# Fitting a nanobody to a CENP-V/GFA domain-containing protein

The site on this CENP-V/GFA domain-containing protein from Pseudomonadota poses a problem of mixed chemistry. It consists mostly of loops, with acidic side chains lying among prolines and other nonpolar groups. A binder has to cover the greasy parts without stripping water from polar groups that it cannot pair.

Target sequence: MNKIKGGCHCGSVAWEFDLPIKTVVKCHCSMCRKLQGSDHSTYVVVPKEQFSLSKGEDSVISYQATEKSYKNFCSTCGTPTHLFNGKHFPEDFVLPLGIIKNYTDELAPQIQVYTSEKPLWSNIHDDVPLFS

Starting nanobody: QVQLVESGGGMVQPGGSLRLSCAASGFTFRRFRMAWVRRAPGKGPEWVSTISNLIIETYYADSVKGRFTISRDNAKNTLYLQMNSLKPEDTALYYCARVIIFIIEEGGGEAGYWGQGTQVTVSS

Folding the sequences together gives this model.
């Protein structure tokens, strides 16, 4: 029974979740780019009942991005740790792939969305299914 | 580019068996859950079975449990469906599908791509 583990850069916040996951999404929309400070965001979608904070509940700050979505991040280092998208995934957390400690191929991206919003200089070199 | 080519369909009497194959190309097969979906005449698509990409977990619709077995060979990029104890209601066009969103409670999901299908006809 191997849990997938992740955490912020400074180590104050850590979490874990059980397999299986619902999907892994690469999102190119402008909001996801701003929320992560990147040319796209990659999220693992996990039911809330499979997720737990293992460390640092008191170190989590929440930012309400929209009426139905929020971003949790570490109060010390600012790393986004777990997000909620009530519009598309109301029973799940969406977890930044980049903070996973024990990555496995089961977590490979499965879908790309909002590819029409990606910067023109950003090229897609993988075979992950695309949706505009 | 992406191709899913189903084969192995045909005509069979009730109680018979068939083995369907799906040859996949143009994507990294071992990274995706794969499914079989069928479409009977005059009906919409019906999920049949799903198999996980790396952990060998299999899921079946209630209508086929105990009779059908899904499997995959990641080295050959091939998905299989062994169908035993076939019934007339199993008559359908069977599609191989690449799953992009998995619904854990149901075992099904959303497909991102479908093959052309292979016809299975079960008649007395």
């Amino acid at each position: 029974m191997n849990k997938i583990k992740g955490g912020c850069h400074c180590g104050s916040v850590a979490w874990e979740f059980d397999l299986p996951i619902k999907t892994v999404v690469k999102c190119h929309c402008s909001m996801c780019r701003k929320l992560q400070g990147s040319d796209h965001s990659t999220y693992v979608v996990v039911p809330k009942e499979q997720f737990s904070l293992s460390k640092g509940e008191d170190s989590v700050i929440s930012y309400q991005a929209t009426e139905k979505s929020y971003k949790n991040f570490c109060s010390t280092c600012g790393t986004p740790t777990h997000l909620f998208n009530g519009k598309h995934f109301p029973e799940d957390f969406v977890l930044p792939l980049g903070i996973i400690k024990n990555y496995t191929d089961e977590l490979a991206p499965q879908i790309q969305v909002y590819t029409s919003e990606k910067p023109l200089w950003s090229n897609i070199h993988d075979d992950v299914p695309l949706f505009s | 580019q992406v191709q899913l080519v189903e084969s192995g369909g045909g005509m069979v009497q009730p109680g018979g068996s068939l083995r369907l194959s799906c040859a996949a190309s143009g994507f990294t097969f071992r990274r995706f859950r794969m499914a079989w979906v069928r479409r009977a005449p005059g009906k919409g698509p019906e999920w049949v079975s799903t198999i996980s990409n790396l952990i060998i977990e299999t899921y079946y619709a209630d209508s086929v449990k105990g009779r059908f077995t899904i499997s995959r060979d990641n080295a050959k990029n091939t998905l299989y469906l062994q169908m035993n104890s076939l019934k007339p209601e199993d008559t359908a066009l069977y599609y191989c599908a690449r799953v992009i969103i998995f619904i854990i409670e149901e075992g099904g999901g959303e497909a991102g791509y479908w093959g052309q299908g292979t016809q299975v006809t079960v008649s007395s």

Each step below was a variant of the best design so far and was compared with it. The structures and binding outcomes are all predictions, with no measurements behind them.

## Ile55Gly

Ile55Gly, in the nanobody's CDR2, was predicted to be beneficial. The starting design could not be placed reliably on the target, whereas this variant could, with Gly55 just grazing target Glu106. Since glycine added so little contact, it may have relieved crowding or let the loop bend more freely. The substitution was carried forward.

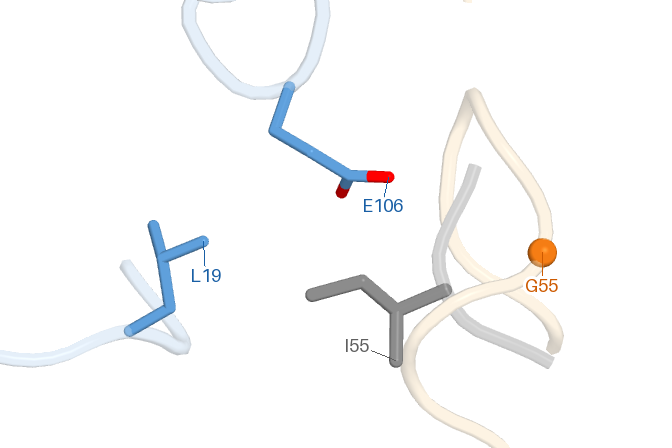
Ile55Gly near target Leu19 and Glu106, with the old side chain in gray, the new residue in orange and the target's residues in blue. Here and below, any dashes link polar atoms that lie close in one sampled model; the text counts only contacts that most of the models share.

## Phe32Trp + Ile56Leu

With Phe32Trp + Ile56Leu, computed binding went down sharply. In CDR1, Phe32 had rested against target Gln110 and Pro129, while Ile56 in CDR2 had covered target Met1 and Glu106. The variant had no dependable binding mode and was dropped. Both substitutions preserved hydrophobicity, so shape may have been the difficulty at either position.

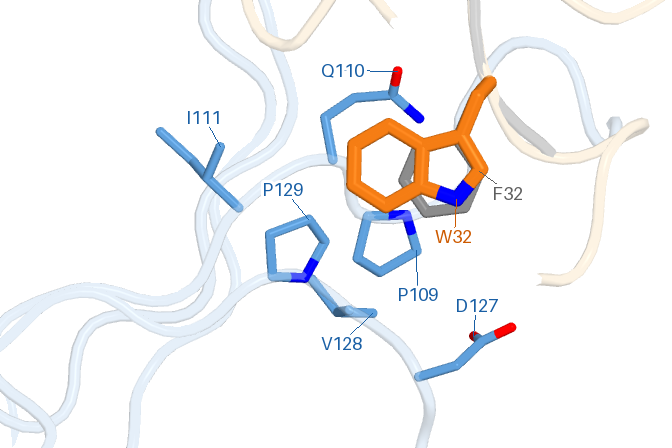
Phe32Trp, overlaid on the earlier design's pose, among target Gln110, Ile111, Asp127 and Pro129.

## Ile56Ala + Glu57Arg

The CDR2 pair Ile56Ala + Glu57Arg was predicted to be strongly deleterious. Alanine removed most of the side chain that had met target Met1 and Glu106, and arginine reversed the charge of a residue that had only brushed target Leu19. No trustworthy complex emerged to show which mattered more, and neither was kept.

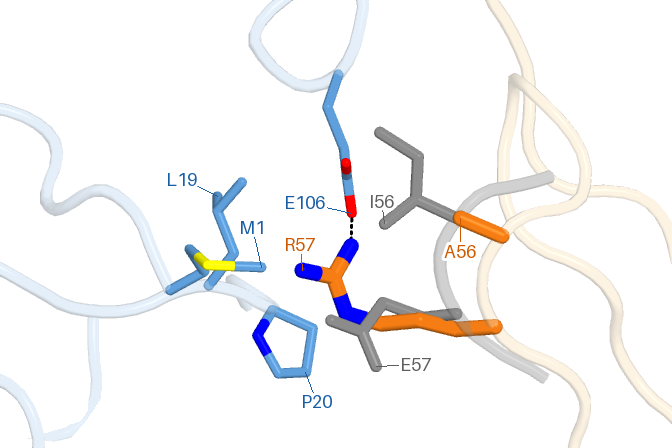
Ile56Ala + Glu57Arg beside target Met1, Leu19, Pro20 and Glu106.

## Arg31Tyr + Arg33His + Phe102Ser

Predicted affinity was far lower for Arg31Tyr + Arg33His + Phe102Ser. In CDR1, Arg31 had lain against target Ala108 and made a backbone hydrogen bond to target Gln110, while Arg33 had bonded to the target's main chain at Ile21 and Lys22. In CDR3, Phe102 had covered target Pro20 and paired backbones with Lys22. The variant's placement was uncertain, but histidine's shorter reach and serine's lack of a ring are both plausible costs.

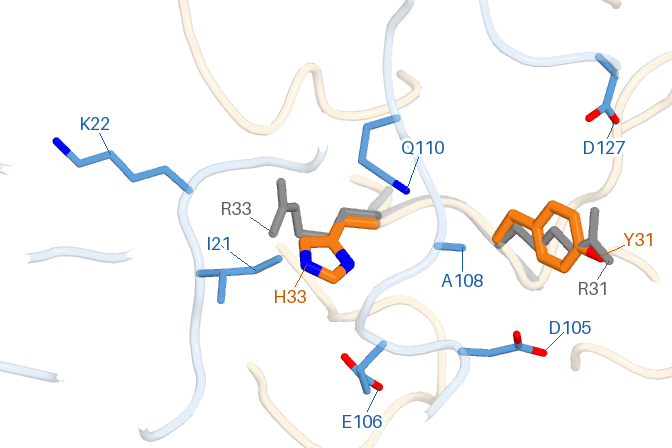
Arg31Tyr + Arg33His, overlaid on the earlier pose, with target Ile21, Lys22, Ala108 and Gln110.

## Arg31Val + Phe32Ser + Ile56Asn

Arg31Val + Phe32Ser + Ile56Asn was predicted to destabilize the complex severely. It shortened the side chain beside target Ala108 and put polar groups where hydrophobic ones had met target Pro129 and Met1. Lost nonpolar surface could explain why no convincing orientation remained.

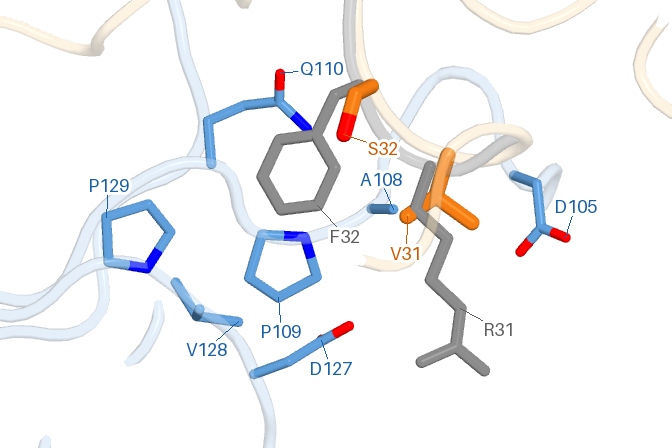
Arg31Val + Phe32Ser, superimposed on the earlier pose, near target Ala108, Gln110 and Pro129.

## Arg31Thr + Arg33Tyr

The modelled interface deteriorated greatly with Arg31Thr + Arg33Tyr. The arginines' contacts with target Ile21, Lys22, Ala108 and Gln110 gave way to an unresolved arrangement. Two positive charges had gone from a loop facing a rather acidic site, and tyrosine's single hydroxyl was probably a poor replacement for a guanidinium that can serve two backbone carbonyls.

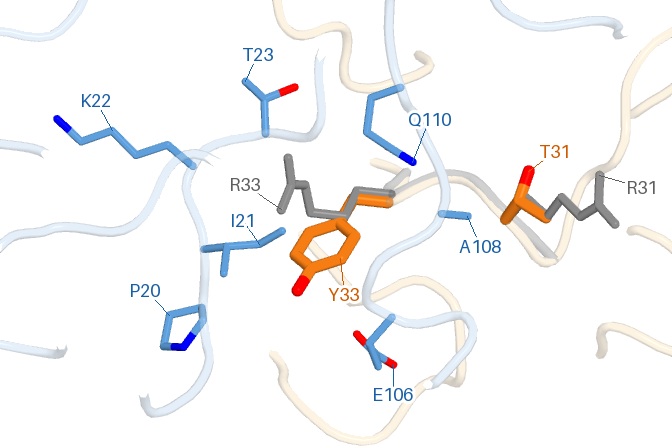
Arg31Thr + Arg33Tyr, laid over the earlier pose, beside target Ile21, Lys22, Ala108 and Gln110.

## Phe32Tyr + Phe102Tyr + Ile104Val

Computed binding fell steeply with Phe32Tyr + Phe102Tyr + Ile104Val. Each phenylalanine had leaned on a target proline, and Ile104 in CDR3 had contacted target Pro20, Ile21 and Pro47. The variant could not be positioned with confidence. Burying a hydroxyl without a partner is expensive, which may apply to either tyrosine, although the valine's effect could not be separated out.

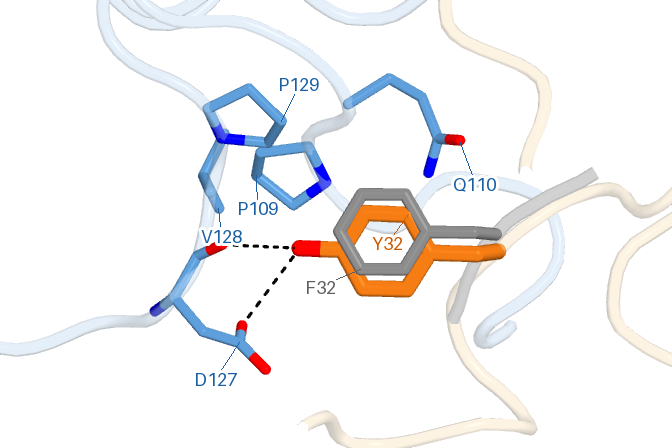
Phe32Tyr with target Pro109, Gln110, Asp127, Val128 and Pro129.

## Phe32Tyr + Leu54Thr + Tyr59Phe

Phe32Tyr + Leu54Thr + Tyr59Phe gave a much lower predicted affinity. In CDR2, Leu54 had nestled against target Asp105 and Glu106, bonding to the latter through its backbone, while Tyr59 had scarcely reached target Pro20. No reliable new contacts could be assigned. The recurrence of Phe32Tyr casts suspicion on a hydroxyl near target Gln110 and Pro129, without proving it responsible. The single Ile55Gly variant remained the best design so far.

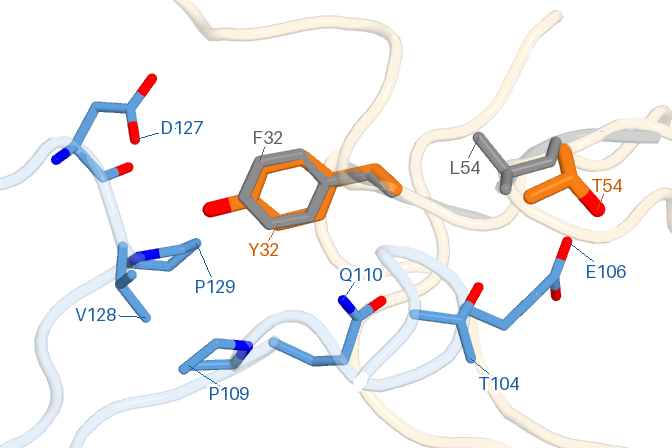
Phe32Tyr + Leu54Thr, overlaid on the earlier pose, near target Thr104, Glu106, Gln110 and Pro129.

## Tyr59Phe + Ile104Leu

The modelled interface improved with Tyr59Phe + Ile104Leu. Phe59 settled onto target Pro20, whereas Leu104 held none of the isoleucine's contacts steadily. The nanobody's Glu57 also came against Pro20, and lay near the like charge of target Glu106. Better coverage of the proline may have outweighed these drawbacks, but neither substitution can claim the gain alone. Both were carried forward.

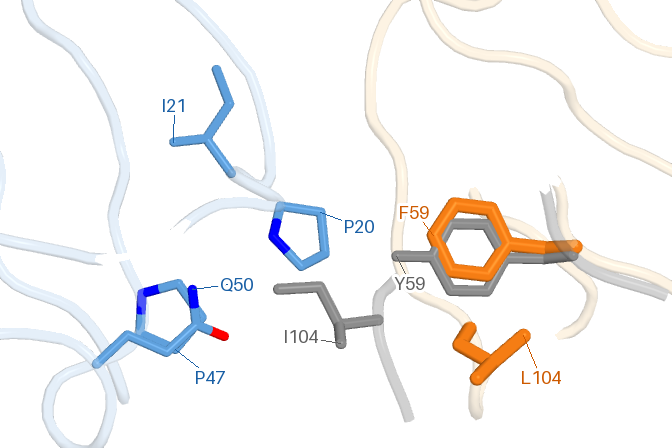
Tyr59Phe + Ile104Leu beside target Pro20, Ile21, Pro47 and Gln50.

## Arg30Leu

Arg30Leu, in CDR1, was predicted to be deleterious. Arginine had formed a salt bridge with target Asp105, and leucine still touched that aspartate but could not complement its charge. Elsewhere, the nanobody's Arg98 left target Pro129, and its Glu105 approached target Glu49. The missing ion pair is the simplest explanation, and Arg30 stayed.

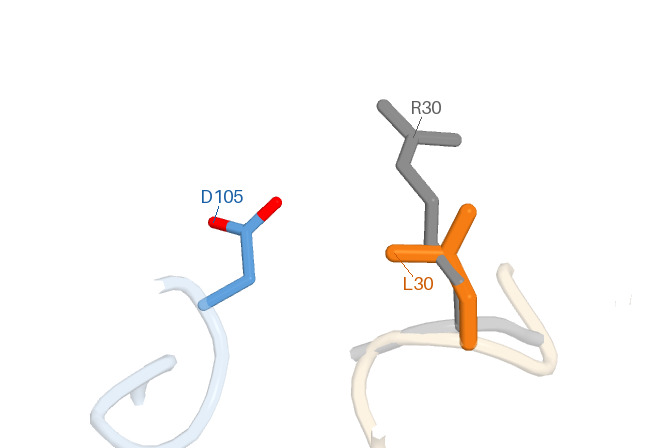
Arg30Leu next to target Asp105.

## Glu57Ile + Phe59Tyr + Gly112Asp

Computed binding went up markedly with Glu57Ile + Phe59Tyr + Gly112Asp. Glu57 had sat on nonpolar target Leu19 and Pro20, close to acidic Glu106; Ile57 instead lay against target Met1 and Leu19. The restored Tyr59 held on to target Pro20, and Asp112 in CDR3 skimmed target Pro129, where glycine had made no lasting contact. The nanobody's Leu104 now reached Pro20 too, although its Arg98 lost Pro129 and its Glu105 neared target Glu49.

Exchanging a repelled carboxylate for a hydrocarbon is the most persuasive reading, but it was not tested alone. All three substitutions entered the best design so far.

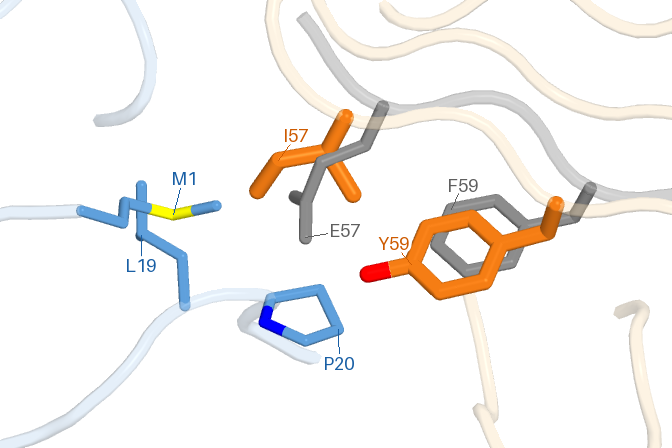
Glu57Ile + Phe59Tyr with target Met1, Leu19 and Pro20.

## Ile101Tyr

Ile101Tyr, in CDR3, was predicted to destabilize the complex substantially. Isoleucine had contacted target Thr23, and tyrosine reached Lys22 as well. CDR1 changed too: Arg31 lost target Ala108 and its hydrogen bond to Gln110, Phe32 traded target Gln110 for Asp127 and Val128, and Arg33 came against target Ile21. The larger ring seems to have gained local contact by disturbing the neighbouring loop. Isoleucine was retained.

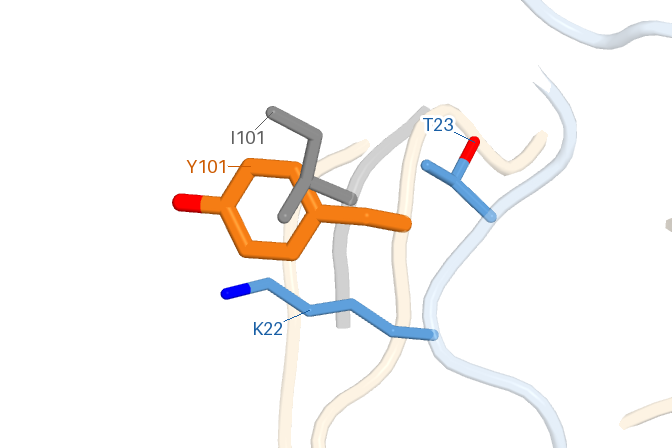
Ile101Tyr beside target Lys22 and Thr23.

## Ile56Gly + Val99Leu + Phe102Ile

For Ile56Gly + Val99Leu + Phe102Ile, predicted affinity was far lower. Gly56 kept only a trace of isoleucine's packing against target Glu106, and neighbouring Ile57 lost target Met1. In CDR3, Leu99 was as marginal to target Gln110 as valine had been, and Ile102 preserved the backbone bond to target Lys22. Thinner CDR2 packing is a likely contributor, evidently not offset by new hydrogen bonds from Arg33 to target Gln110 and from Asn53 to target Glu106. The variant was set aside.

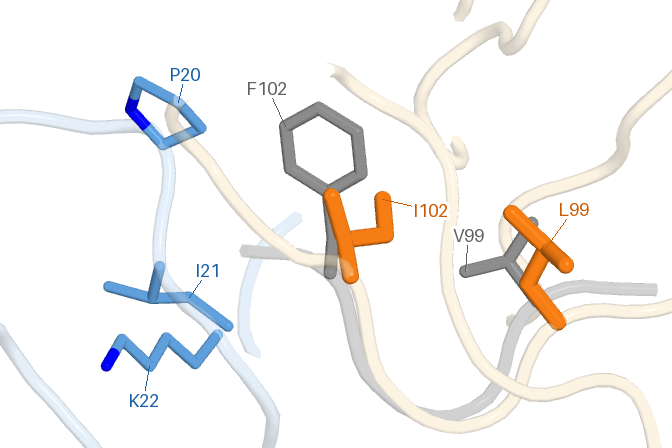
Val99Leu + Phe102Ile with target Pro20, Ile21 and Lys22.

## Ile100Trp

Computed binding went down with Ile100Trp. Either residue at this CDR3 position bonded through its backbone to target Thr23, but isoleucine touched both target Ile111 and Phe131, and tryptophan only Ile111. The flat indole apparently fitted this patch less well than the compact, branched side chain, which was kept.

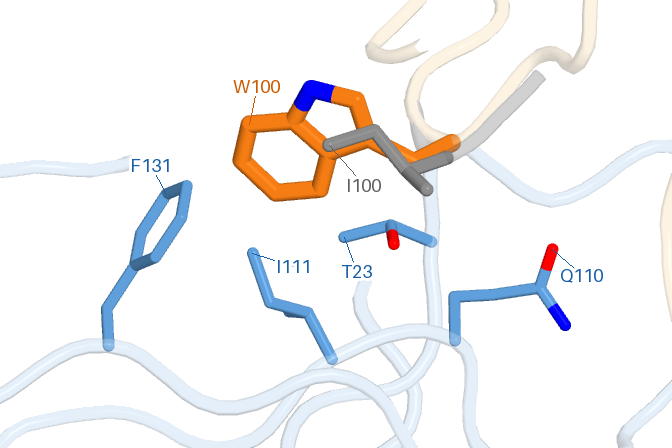
Ile100Trp among target Thr23, Gln110, Ile111 and Phe131.

## Phe32Ser + Arg33Gln + Asp112Leu

Phe32Ser + Arg33Gln + Asp112Leu was predicted to be highly deleterious. It removed the ring lying on target Gln110 and Pro129 and the guanidinium bonded to target Ile21 and Lys22, and left no credible docking geometry. Because Asp112 had made only glancing contact, the CDR1 substitutions are the likelier causes. None of the three was adopted.

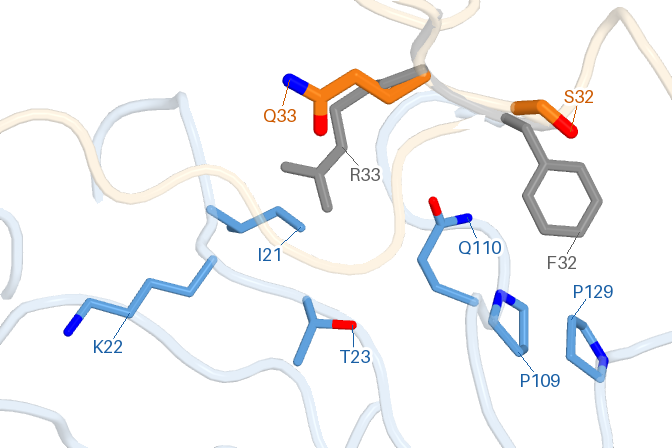
Phe32Ser + Arg33Gln, superimposed on the earlier pose, near target Ile21, Lys22, Gln110 and Pro129.

## Ile55Gly + Glu57Ile + Ile104Leu + Gly112Asp

The best design overall carried these four substitutions, with a confidently modelled interface and far higher predicted affinity than the start.

Final nanobody: QVQLVESGGGMVQPGGSLRLSCAASGFTFRRFRMAWVRRAPGKGPEWVSTISNLGIITYYADSVKGRFTISRDNAKNTLYLQMNSLKPEDTALYYCARVIIFILEEGGGEADYWGQGTQVTVSS

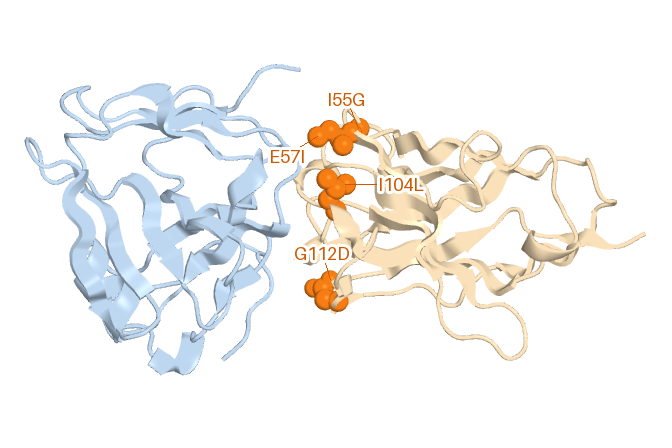
The whole final complex, with the target in pale blue, the nanobody in pale orange and the side chains that differ from the start as orange spheres.

## What the predictions favor

In CDR1, the predictions favor Arg30 to pair with target Asp105, Arg31 and Phe32 to cover target Ala108, Gln110 and Pro129, and Arg33 to bond to the target's backbone. Only Arg30 was tested alone. The hydrogen bonds from the nanobody's Thr28, Ser52 and Asn53 to target Asp127, Glu106 and Asp105, respectively, also support the modelled interface, though those positions were never varied.

In CDR2, they favor glycine at 55 amid hydrophobic side chains: Leu54 and Ile56 against target Glu106, Ile57 on target Met1 and Leu19, and an aromatic ring at 59 on target Pro20. In CDR3, they favor compact isoleucines at 100 and 101, with main-chain hydrogen bonds from positions 100 and 102 to target Thr23 and Lys22.

The models argue against large aromatics at the nanobody's positions 100 and 101, isoleucine at 55 and loss of the charge at 30. More tentatively, since those substitutions came in groups, they discourage an acid at 57 and the replacement of Arg31, Phe32, Arg33, Ile56 or Phe102.